# Editing a nanobody against a Robertkochia head GIN domain-containing protein

The starting design was a nanobody that sat across the strands of a head GIN domain-containing protein from Robertkochia, with CDR3 supplying most of the contacts. All structures and outcomes here came from computational prediction, and none was measured experimentally.

Target: MKNFMLAGIALLSLNLGHAQWWGGEKVKGNGEMTSKTVSTEPYDKVSVAGSFQVFLTEGSEGMISIDAESNLIPHIEVEAKNGKLKIGTEDGYDLRPSSGKKITIRVPVEELSEVSLAGSGDLVSETVLKGDHVEFNLAGSGDMSIKTDAKKVAANLAGSGDINLEGAAEWLDCNIAGSGDIDAYNLKAMDVEANIAGSGDVMVTCNGQLNANIVGSGDVIYQGEPSKEKSSSLGSGDIKKRTR

Starting nanobody: QVQLVETGGGLVQTGGSLRLSCKASGRTSSIKSMGWFRQAPGKERDFVAKILVSHGITTYADSVKGRFTISRDNASNMVYLLMNNLKPEDTAVYYCAASLKLFLGGFREELYAYWGQGTQVTVSS

Modelled complex:
């Protein structure tokens, strides 16, 4: 009786039963883990939106592996178009894994120009990400931990999540809007630009030119031997050399 | 907020094996990494092994690679260190540690917010 007419009733009154305005239909995981493989076209950009555990792996592009509870998998969308792989949740659904279970997605990569994560998920590179210029974009409360070796690396963080970078770059550009942190102490960089709007911190290794700009209370903390330092701070934030 | 309790230490002969266990309790959902450090008498505390909670990626100190294995049981909030082919230089107090940060390297102590009390491992020659 109740399964098909609740939407009509909700539209008539306070919209309390109007599932669409409060984040979609909740789908609770059924406890039965399974795997799915999705074939896609090649990609040099990866975009993930949702509360997923994402691995960027070594391997041939185009074979995406999903491990999740069997009733959640149909609501996970994977599509590559115009060189961009998009992974997300089907519109109208809010996926709720069972306690102790997760949605895990393995994405093989070759060379990349962009990795973007939106929401509360976590993304880790199992392999060293390579390219001429690679951007890492994080929006929300999730986290990224990346091994990379590229000429130019950009890390852009909007929100309260964290980006961790390891490896090497000739040029590193770090940008924060919010309260999250970019920890790049283990990324060997020559030239570094760090821009903070808010209370998040940027931690870097710099052996060339350092340009740091802060609006707010966040800090830029550096190690290494910069050959030149330019800095400005509006607010209570500091640009300072790392101490023990 | 998070408490870590190690068990499984003891006395073992050279070439022997031990398995250490670490139980995490409290607000464990925020933990991103768990690992093991060790401290020999009169020495600084050294990194041994780490595992990423969500991704299962492991990192080992060079001195233990191939001999030690870190693993985790997601259902029980347990982290294990299986130590094979033990040597006298492995003698130390072993500490379980937990981090709220997602990071791939292992040796940075400052990233670990919570520490156990330690368990003694003694390897006799």
């Amino acid at each position: 009786m109740k399964n098909f007419m609740l939407a009509g009733i909700a539209l008539l009154s306070l919209n309390l039963g109007h599932a669409q305005w409060w984040g979609g239909e909740k789908v609770k995981g059924n406890g039965e883990m399974t795997s799915k493989t999705v074939s896609t076209e090649p990609y040099d950009k990866v975009s993930v939106a949702g509360s997923f555990q994402v691995f960027l792996t070594e391997g041939s592009e185009g074979m995406i592996s999903i491990d999740a509870e069997s009733n959640l998998i149909p609501h996970i969308e994977v599509e590559a178009k115009n060189g961009k792989l998009k992974i997300g949740t089907e519109d109208g659904y809010d996926l709720r894994p069972s306690s102790g279970k997760k949605i895990t997605i393995r994405v093989p990569v070759e060379e990349l120009s962009e990795v973007s994560l939106a929401g509360s998920g976590d993304l880790v590179s199992e392999t060293v990400l390579k390219g001429d210029h690679v951007e890492f974009n994080l929006a929300g409360s999730g986290d990224m931990s990346i091994k990379t070796d590229a000429k130019k690396v950009a890390a852009n963080l909007a929100g309260s999540g964290d980006i961790n970078l390891e490896g090497a770059a000739e040029w590193l550009d770090c940008n924060i809007a919010g309260s999250g942190d970019i920890d790049a102490y283990n990324l060997k960089a020559m030239d570094v630009e760090a821009n903070i709007a808010g209370s998040g911190d940027v931690m870097v290794t710099c052996n060339g030119q350092l340009n740091a700009n802060i609006v707010g209370s966040g800090d830029v903390i550096y190690q290494g031997e910069p050959s030149k330092e330019k800095s400005s701070s509006l607010g209570s934030g500091d640009i300072k050399k790392r101490t023990r | 907020q998070v408490q870590l309790v190690e068990t499984g230490g003891g006395l073992v002969q050279t070439g022997g094996s031990l398995r250490l266990s670490c139980k995490a309790s409290g607000r464990t959902s925020s933990i991103k990494s768990m690992g093991w450090f060790r401290q020999a008498p009169g020495k600084e505390r050294d990194f041994v092994a780490k595992i990423l909670v969500s991704h299962g990626i492991t990192t080992y100190a060079d001195s233990v690679k191939g001999r030690f294995t870190i693993s985790r049981d997601n259902a029980s909030n347990m982290v294990y260190l299986l130590m094979n082919n033990l040597k006298p230089e492995d003698t130390a107090v072993y500490y379980c540690a937990a981090s709220l940060k997602l990071f791939l390297g292992g040796f940075r102590e400052e990233l670990y917010a919570y520490w156990g009390q330690g368990t003694q491992v003694t390897v006799s020659s």

Numbering is sequential along each chain, with no antibody scheme. Binder L52, H55, I57, L102 and L104 covered a patch running from target F55 through V124 to S145. Beside it were salt bridges from binder K32 to target D122 and D143, binder K101 to target D162 and D181, binder R108 to target D183, and binder E110 to target R242. Each variant was made from the best design so far, the incumbent, and compared with it.

## H55F and F103Q

H55F with F103Q was predicted to be helpful, and this variant became the incumbent. In CDR2, histidine had hydrogen-bonded to the backbone of target V54 and rested against target F55, D122 and V124. Phenylalanine gave up that bond but extended the packing to Q53 and L123, while binder S54 lost its hold on Q53.

In CDR3, F103 had only grazed target S145 and N164, whereas glutamine lay against N164 and hydrogen-bonded to D183. Broader packing, a better polar match or both could explain the gain.

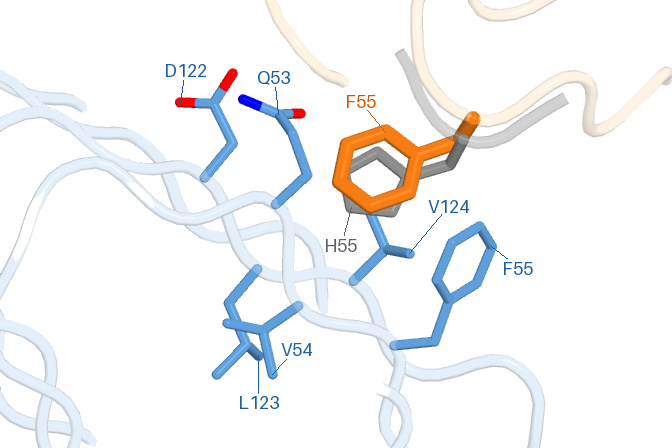
H55F beside target Q53, F55, D122 and V124, with the old side chain gray, the new one orange and target residues blue. Here and below, any dashes link polar atoms that lie close in one sampled model; the description keeps to bonds found in a majority of the models.

## K101G and F107I

A large predicted loss followed K101G with F107I. Binder K101 had bridged target D162 and D181, F107 had no stable contact, and the variant could not be placed reliably. Removing a positive charge from an acidic patch is the likelier cause, although the two CDR3 edits were not separated.

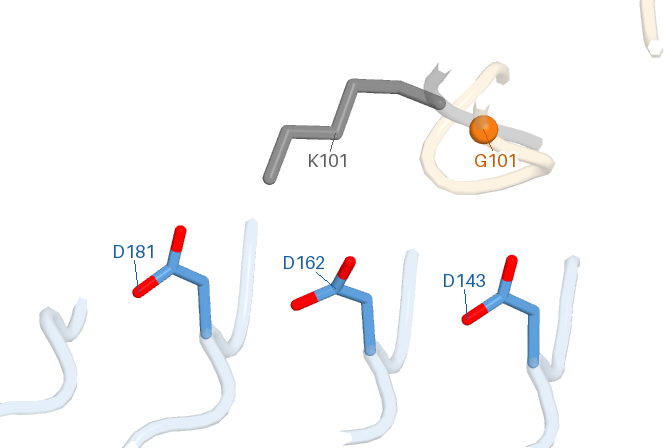
K101G near target D143, D162 and D181.

## L102M and L104N

L102M with L104N gave a predicted gain, and both were carried forward. Methionine kept leucine's contacts with target D122, V124, D143 and S145 and added M144, plausibly through its longer, more flexible chain.

At 104, asparagine traded packing against target S145, I146 and K147 for a hydrogen bond to the S125 backbone, keeping its own backbone bond to S145. The backbone bond to target E166 moved from binder G105 to G106. Either edit could have driven the improvement.

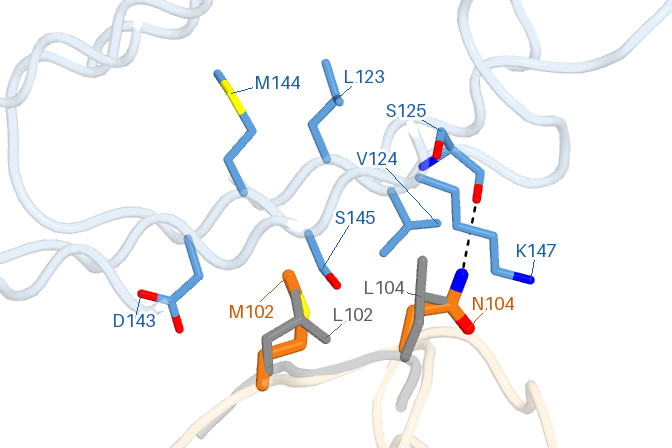
L102M and L104N among target V124, S125, D143, M144, S145 and K147.

## R108Y

R108Y was predicted to be harmful. In CDR3, tyrosine still lay against target Y185 and removed the like-charge approach to R242, but the salt bridge to D183 became a neutral hydrogen bond. Binder G106 also lost its bond to target E166, and binder E110 a salt bridge to target R244. Pairing with D183 apparently mattered more than relieving the repulsion.

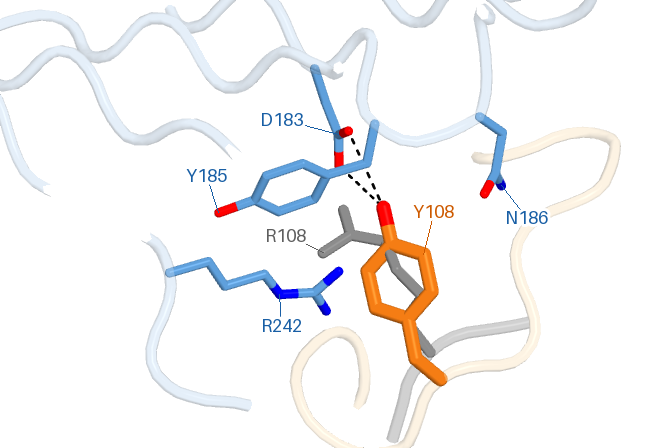
R108Y with target D183, Y185, N186 and R242.

## K32L and G105D

Combining K32L with G105D brought a large predicted loss, and no dependable binding mode emerged. Leucine could not replace the CDR1 lysine's salt bridges to target D122 and D143. Aspartate added bulk and negative charge where binder G105 had skimmed target E166. Either change might have been enough.

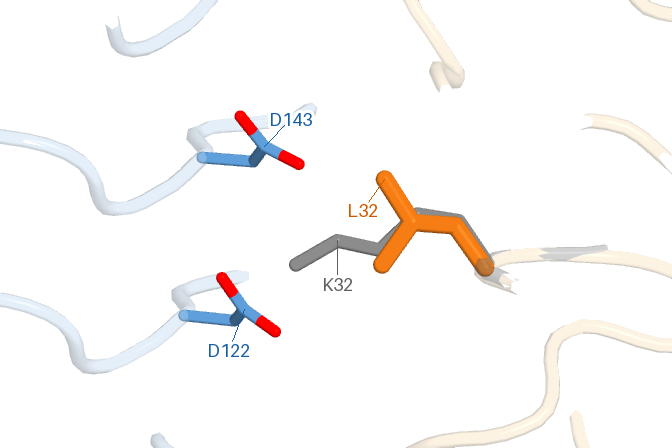
K32L near target D122 and D143, with the variant overlaid on the earlier pose.

## G106P

G106P was predicted to be helpful and joined the incumbent. Glycine's backbone hydrogen bond to target E166 gave way to a glancing contact, and binder E110 lost its salt bridge to target R244. These contacts do not explain the gain. Proline restricts the backbone, so it may have steadied CDR3 in a useful shape.

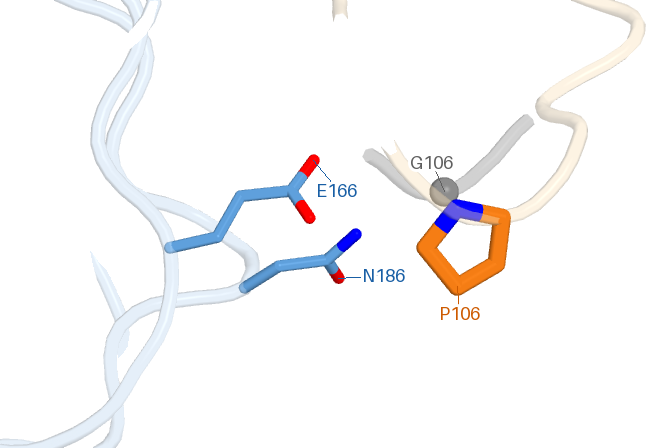
G106P beside target E166 and N186.

## F55L and N104S

F55L with N104S was predicted to be very harmful, leaving the nanobody's placement uncertain. Binder F55 had spanned target Q53 to F55 and D122 to V124, and leucine offers less surface. Serine may also have been too short to reach the target S125 backbone as asparagine had.

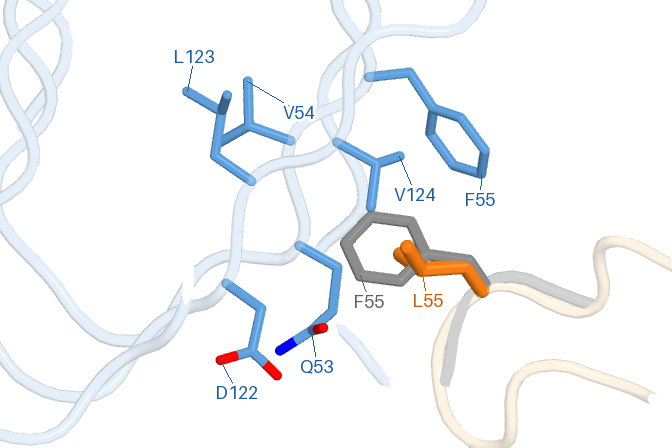
F55L overlaid on the earlier pose, against target Q53 to F55 and D122 to V124.

## G105Y

On its own, G105Y produced a large predicted loss. Glycine had only brushed target E166, and the tyrosine variant had no reliable pose to inspect. This part of CDR3 may lack room for a ring, or need backbone angles that favor glycine.

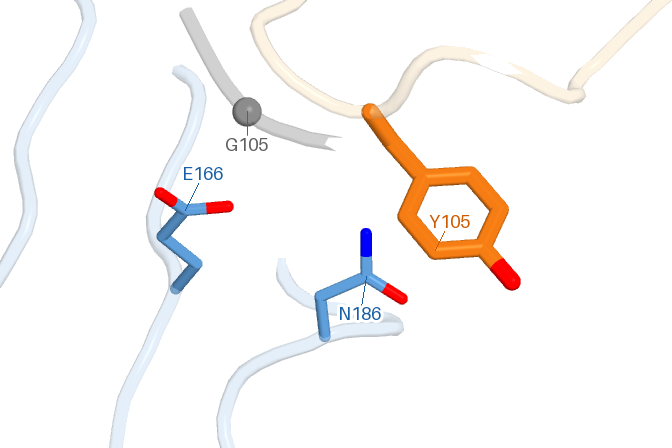
G105Y near target E166 and N186.

## S54G and G105S

S54G with G105S was predicted to be strongly harmful. Both positions had made marginal contact, and both gained hydrogen bonds: the G54 backbone to target Q53, and S105 to target N186. However, binder Q103 lost the bond it by then made to target E166, and binder N104 exchanged its bond to the target S125 backbone for another to S145. The new bonds may have come at the cost of a shifted CDR3.

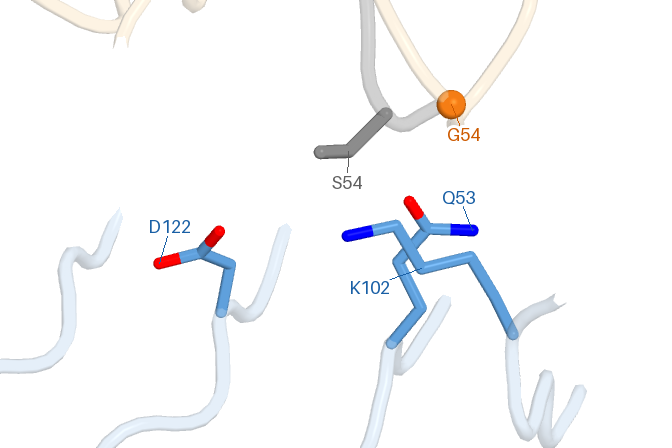
S54G with target Q53, K102 and D122.

## F55Y and Q103E

The prediction for F55Y with Q103E was a large loss. Tyrosine hydrogen-bonded to the backbones of target V54 and D122 but no longer packed against V54 or L123. Glutamate stayed against target N164, yet replaced glutamine's hydrogen bond to E166 with a close approach of two negative charges. That repulsion is a plausible cause, though tyrosine may have contributed.

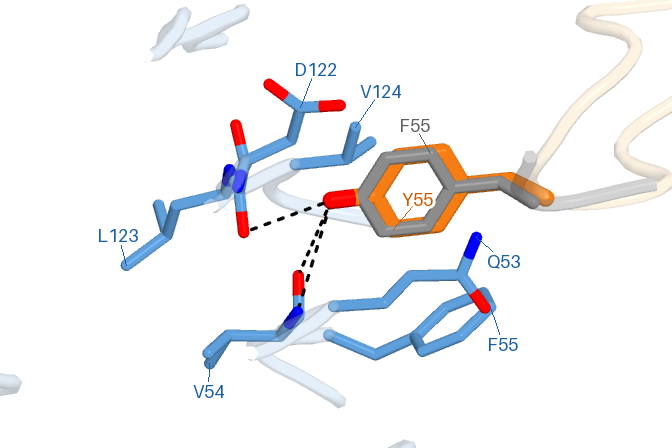
F55Y against target Q53 to F55 and D122 to V124.

## M102R

M102R was predicted to be very harmful, and no convincing complex formed. Methionine had lain across target D122, V124 and D143 to S145. The aspartates might seem to invite arginine, but binder K32 already paired with them, and a bulky charged group probably fitted poorly against V124.

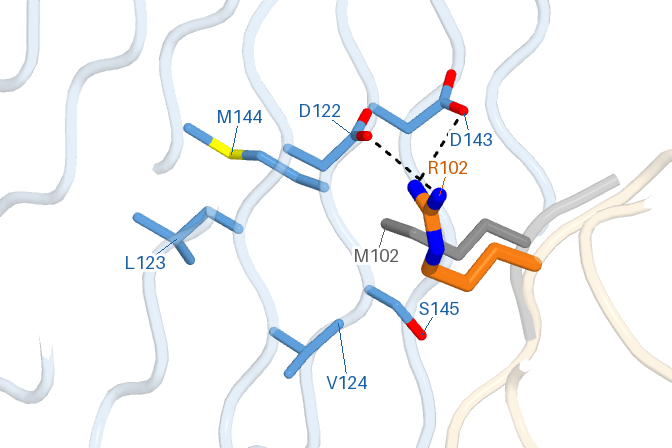
M102R among target D122 to V124 and D143 to S145.

## G105L

G105L led to a large predicted loss. Glycine's light touch on target E166 gave way to an unresolved pose. Since leucine and tyrosine both fared badly, limited space or backbone geometry seems a better explanation than any particular side-chain chemistry.

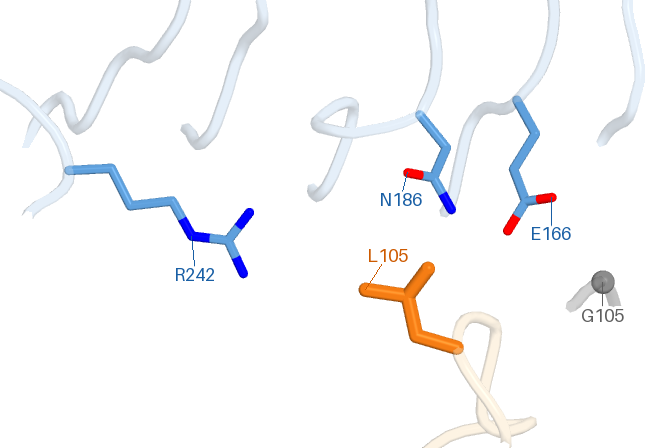
G105L overlaid on the earlier pose, near target E166, N186 and R242.

## F55L and M102G

Together, F55L and M102G were predicted to be highly harmful, and the variant had no trustworthy placement. Both original side chains had covered target D122 and V124, so shrinking one and removing the other probably stripped much of the central packing.

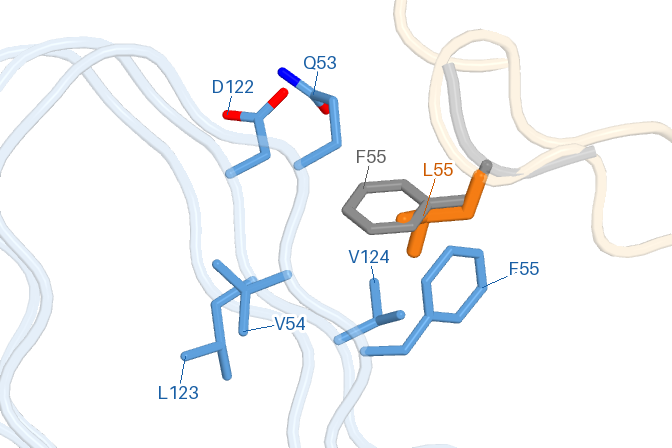
F55L on the earlier pose, with target Q53 to F55 and D122 to V124.

## L52R

A large loss was predicted for L52R. This CDR2 leucine touched target V124 only lightly in the incumbent, yet the arginine variant could not be positioned with confidence. A long, charged side chain may have crowded the neighboring hydrophobic contacts.

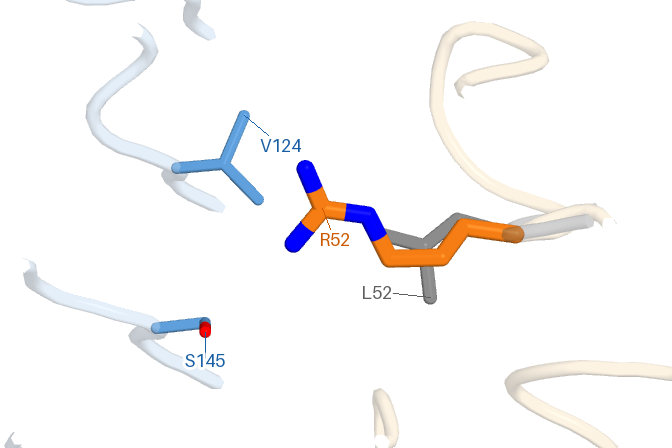
L52R overlaid on the earlier pose, beside target V124 and S145.

## F55I and N104L

F55I with N104L came out as a large predicted loss, with no settled pose. Branched isoleucine lacks the flat face that phenylalanine had laid on target F55 and V124, and leucine's side chain cannot hydrogen-bond to target S125. Leucine had been tolerated at 104 earlier, which points tentatively toward position 55.

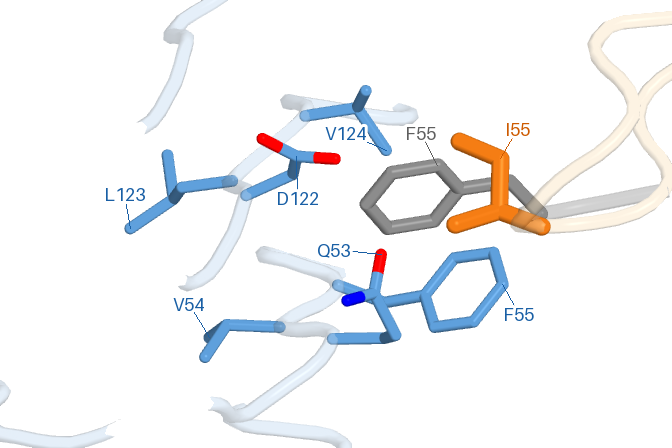
F55I on the earlier pose, facing target Q53 to F55 and D122 to V124.

## F55L and G105L

F55L with G105L was predicted to be very harmful. The edits removed the ring over target F55 and V124 and added bulk near target E166, and the resulting placement was unreliable. G105L had done similar damage alone, so this says little about F55L.

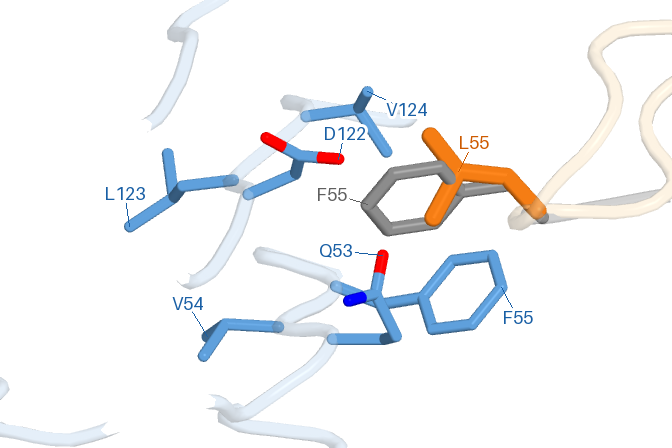
F55L superimposed on the earlier pose, near target Q53 to F55 and D122 to V124.

## R108N

R108N resulted in a large predicted loss. Asparagine hydrogen-bonded to target D183 and R242 but gave up arginine's salt bridge and its packing against Y185. Binder Q103 lost target N164 and E166, and binder F55 lost target V54. New contacts from binder K101 to target D162 and binder N104 to target S145 evidently did not compensate. As with tyrosine, the missing positive charge probably mattered.

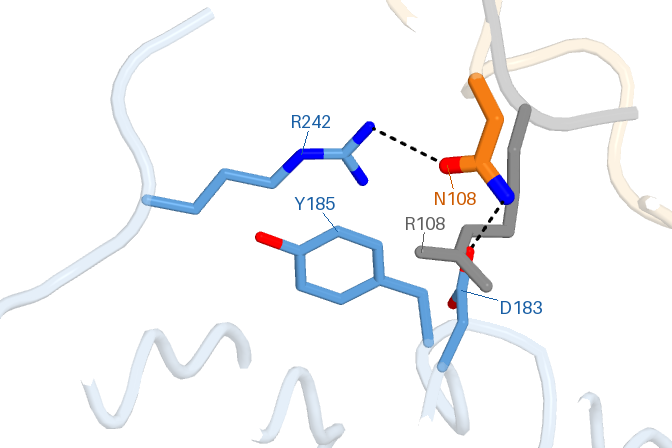
R108N with target D183, Y185 and R242, the old binder overlaid on the new pose.

## The final design and what the target favors

The best design was the incumbent established by G106P, carrying H55F, L102M, F103Q, L104N and G106P. It was a large predicted gain over the start, with a confidently modelled interface.

Final nanobody: QVQLVETGGGLVQTGGSLRLSCKASGRTSSIKSMGWFRQAPGKERDFVAKILVSFGITTYADSVKGRFTISRDNASNMVYLLMNNLKPEDTAVYYCAASLKMQNGPFREELYAYWGQGTQVTVSS

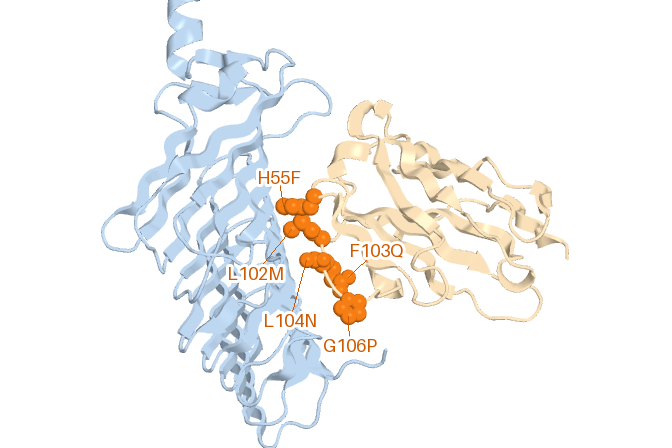
The final complex, with the target pale blue, the binder pale orange and side chains that differ from the start as orange spheres.

The predictions favor a hydrophobic center, with binder F55 and M102 over target V124 and its neighbors, and binder I57 against target F55. Beside it they favor neutral amides, binder Q103 for target N164 and E166 and binder N104 for the target S125 backbone. The edits at 55 and 102 to 104 arrived in pairs, so their individual contributions remain uncertain.

The target's aspartates were best matched by positive charges at binder K32, K101 and R108, with the most direct evidence at 108, while binder E110 paired with target R242. Within CDR3, the predictions favor glycine at 105 followed by proline. They argue against arginine at 52 or 102, a side chain at 105 and neutral replacements at 108, and less certainly against an acid at 103 or a smaller aliphatic residue at 55.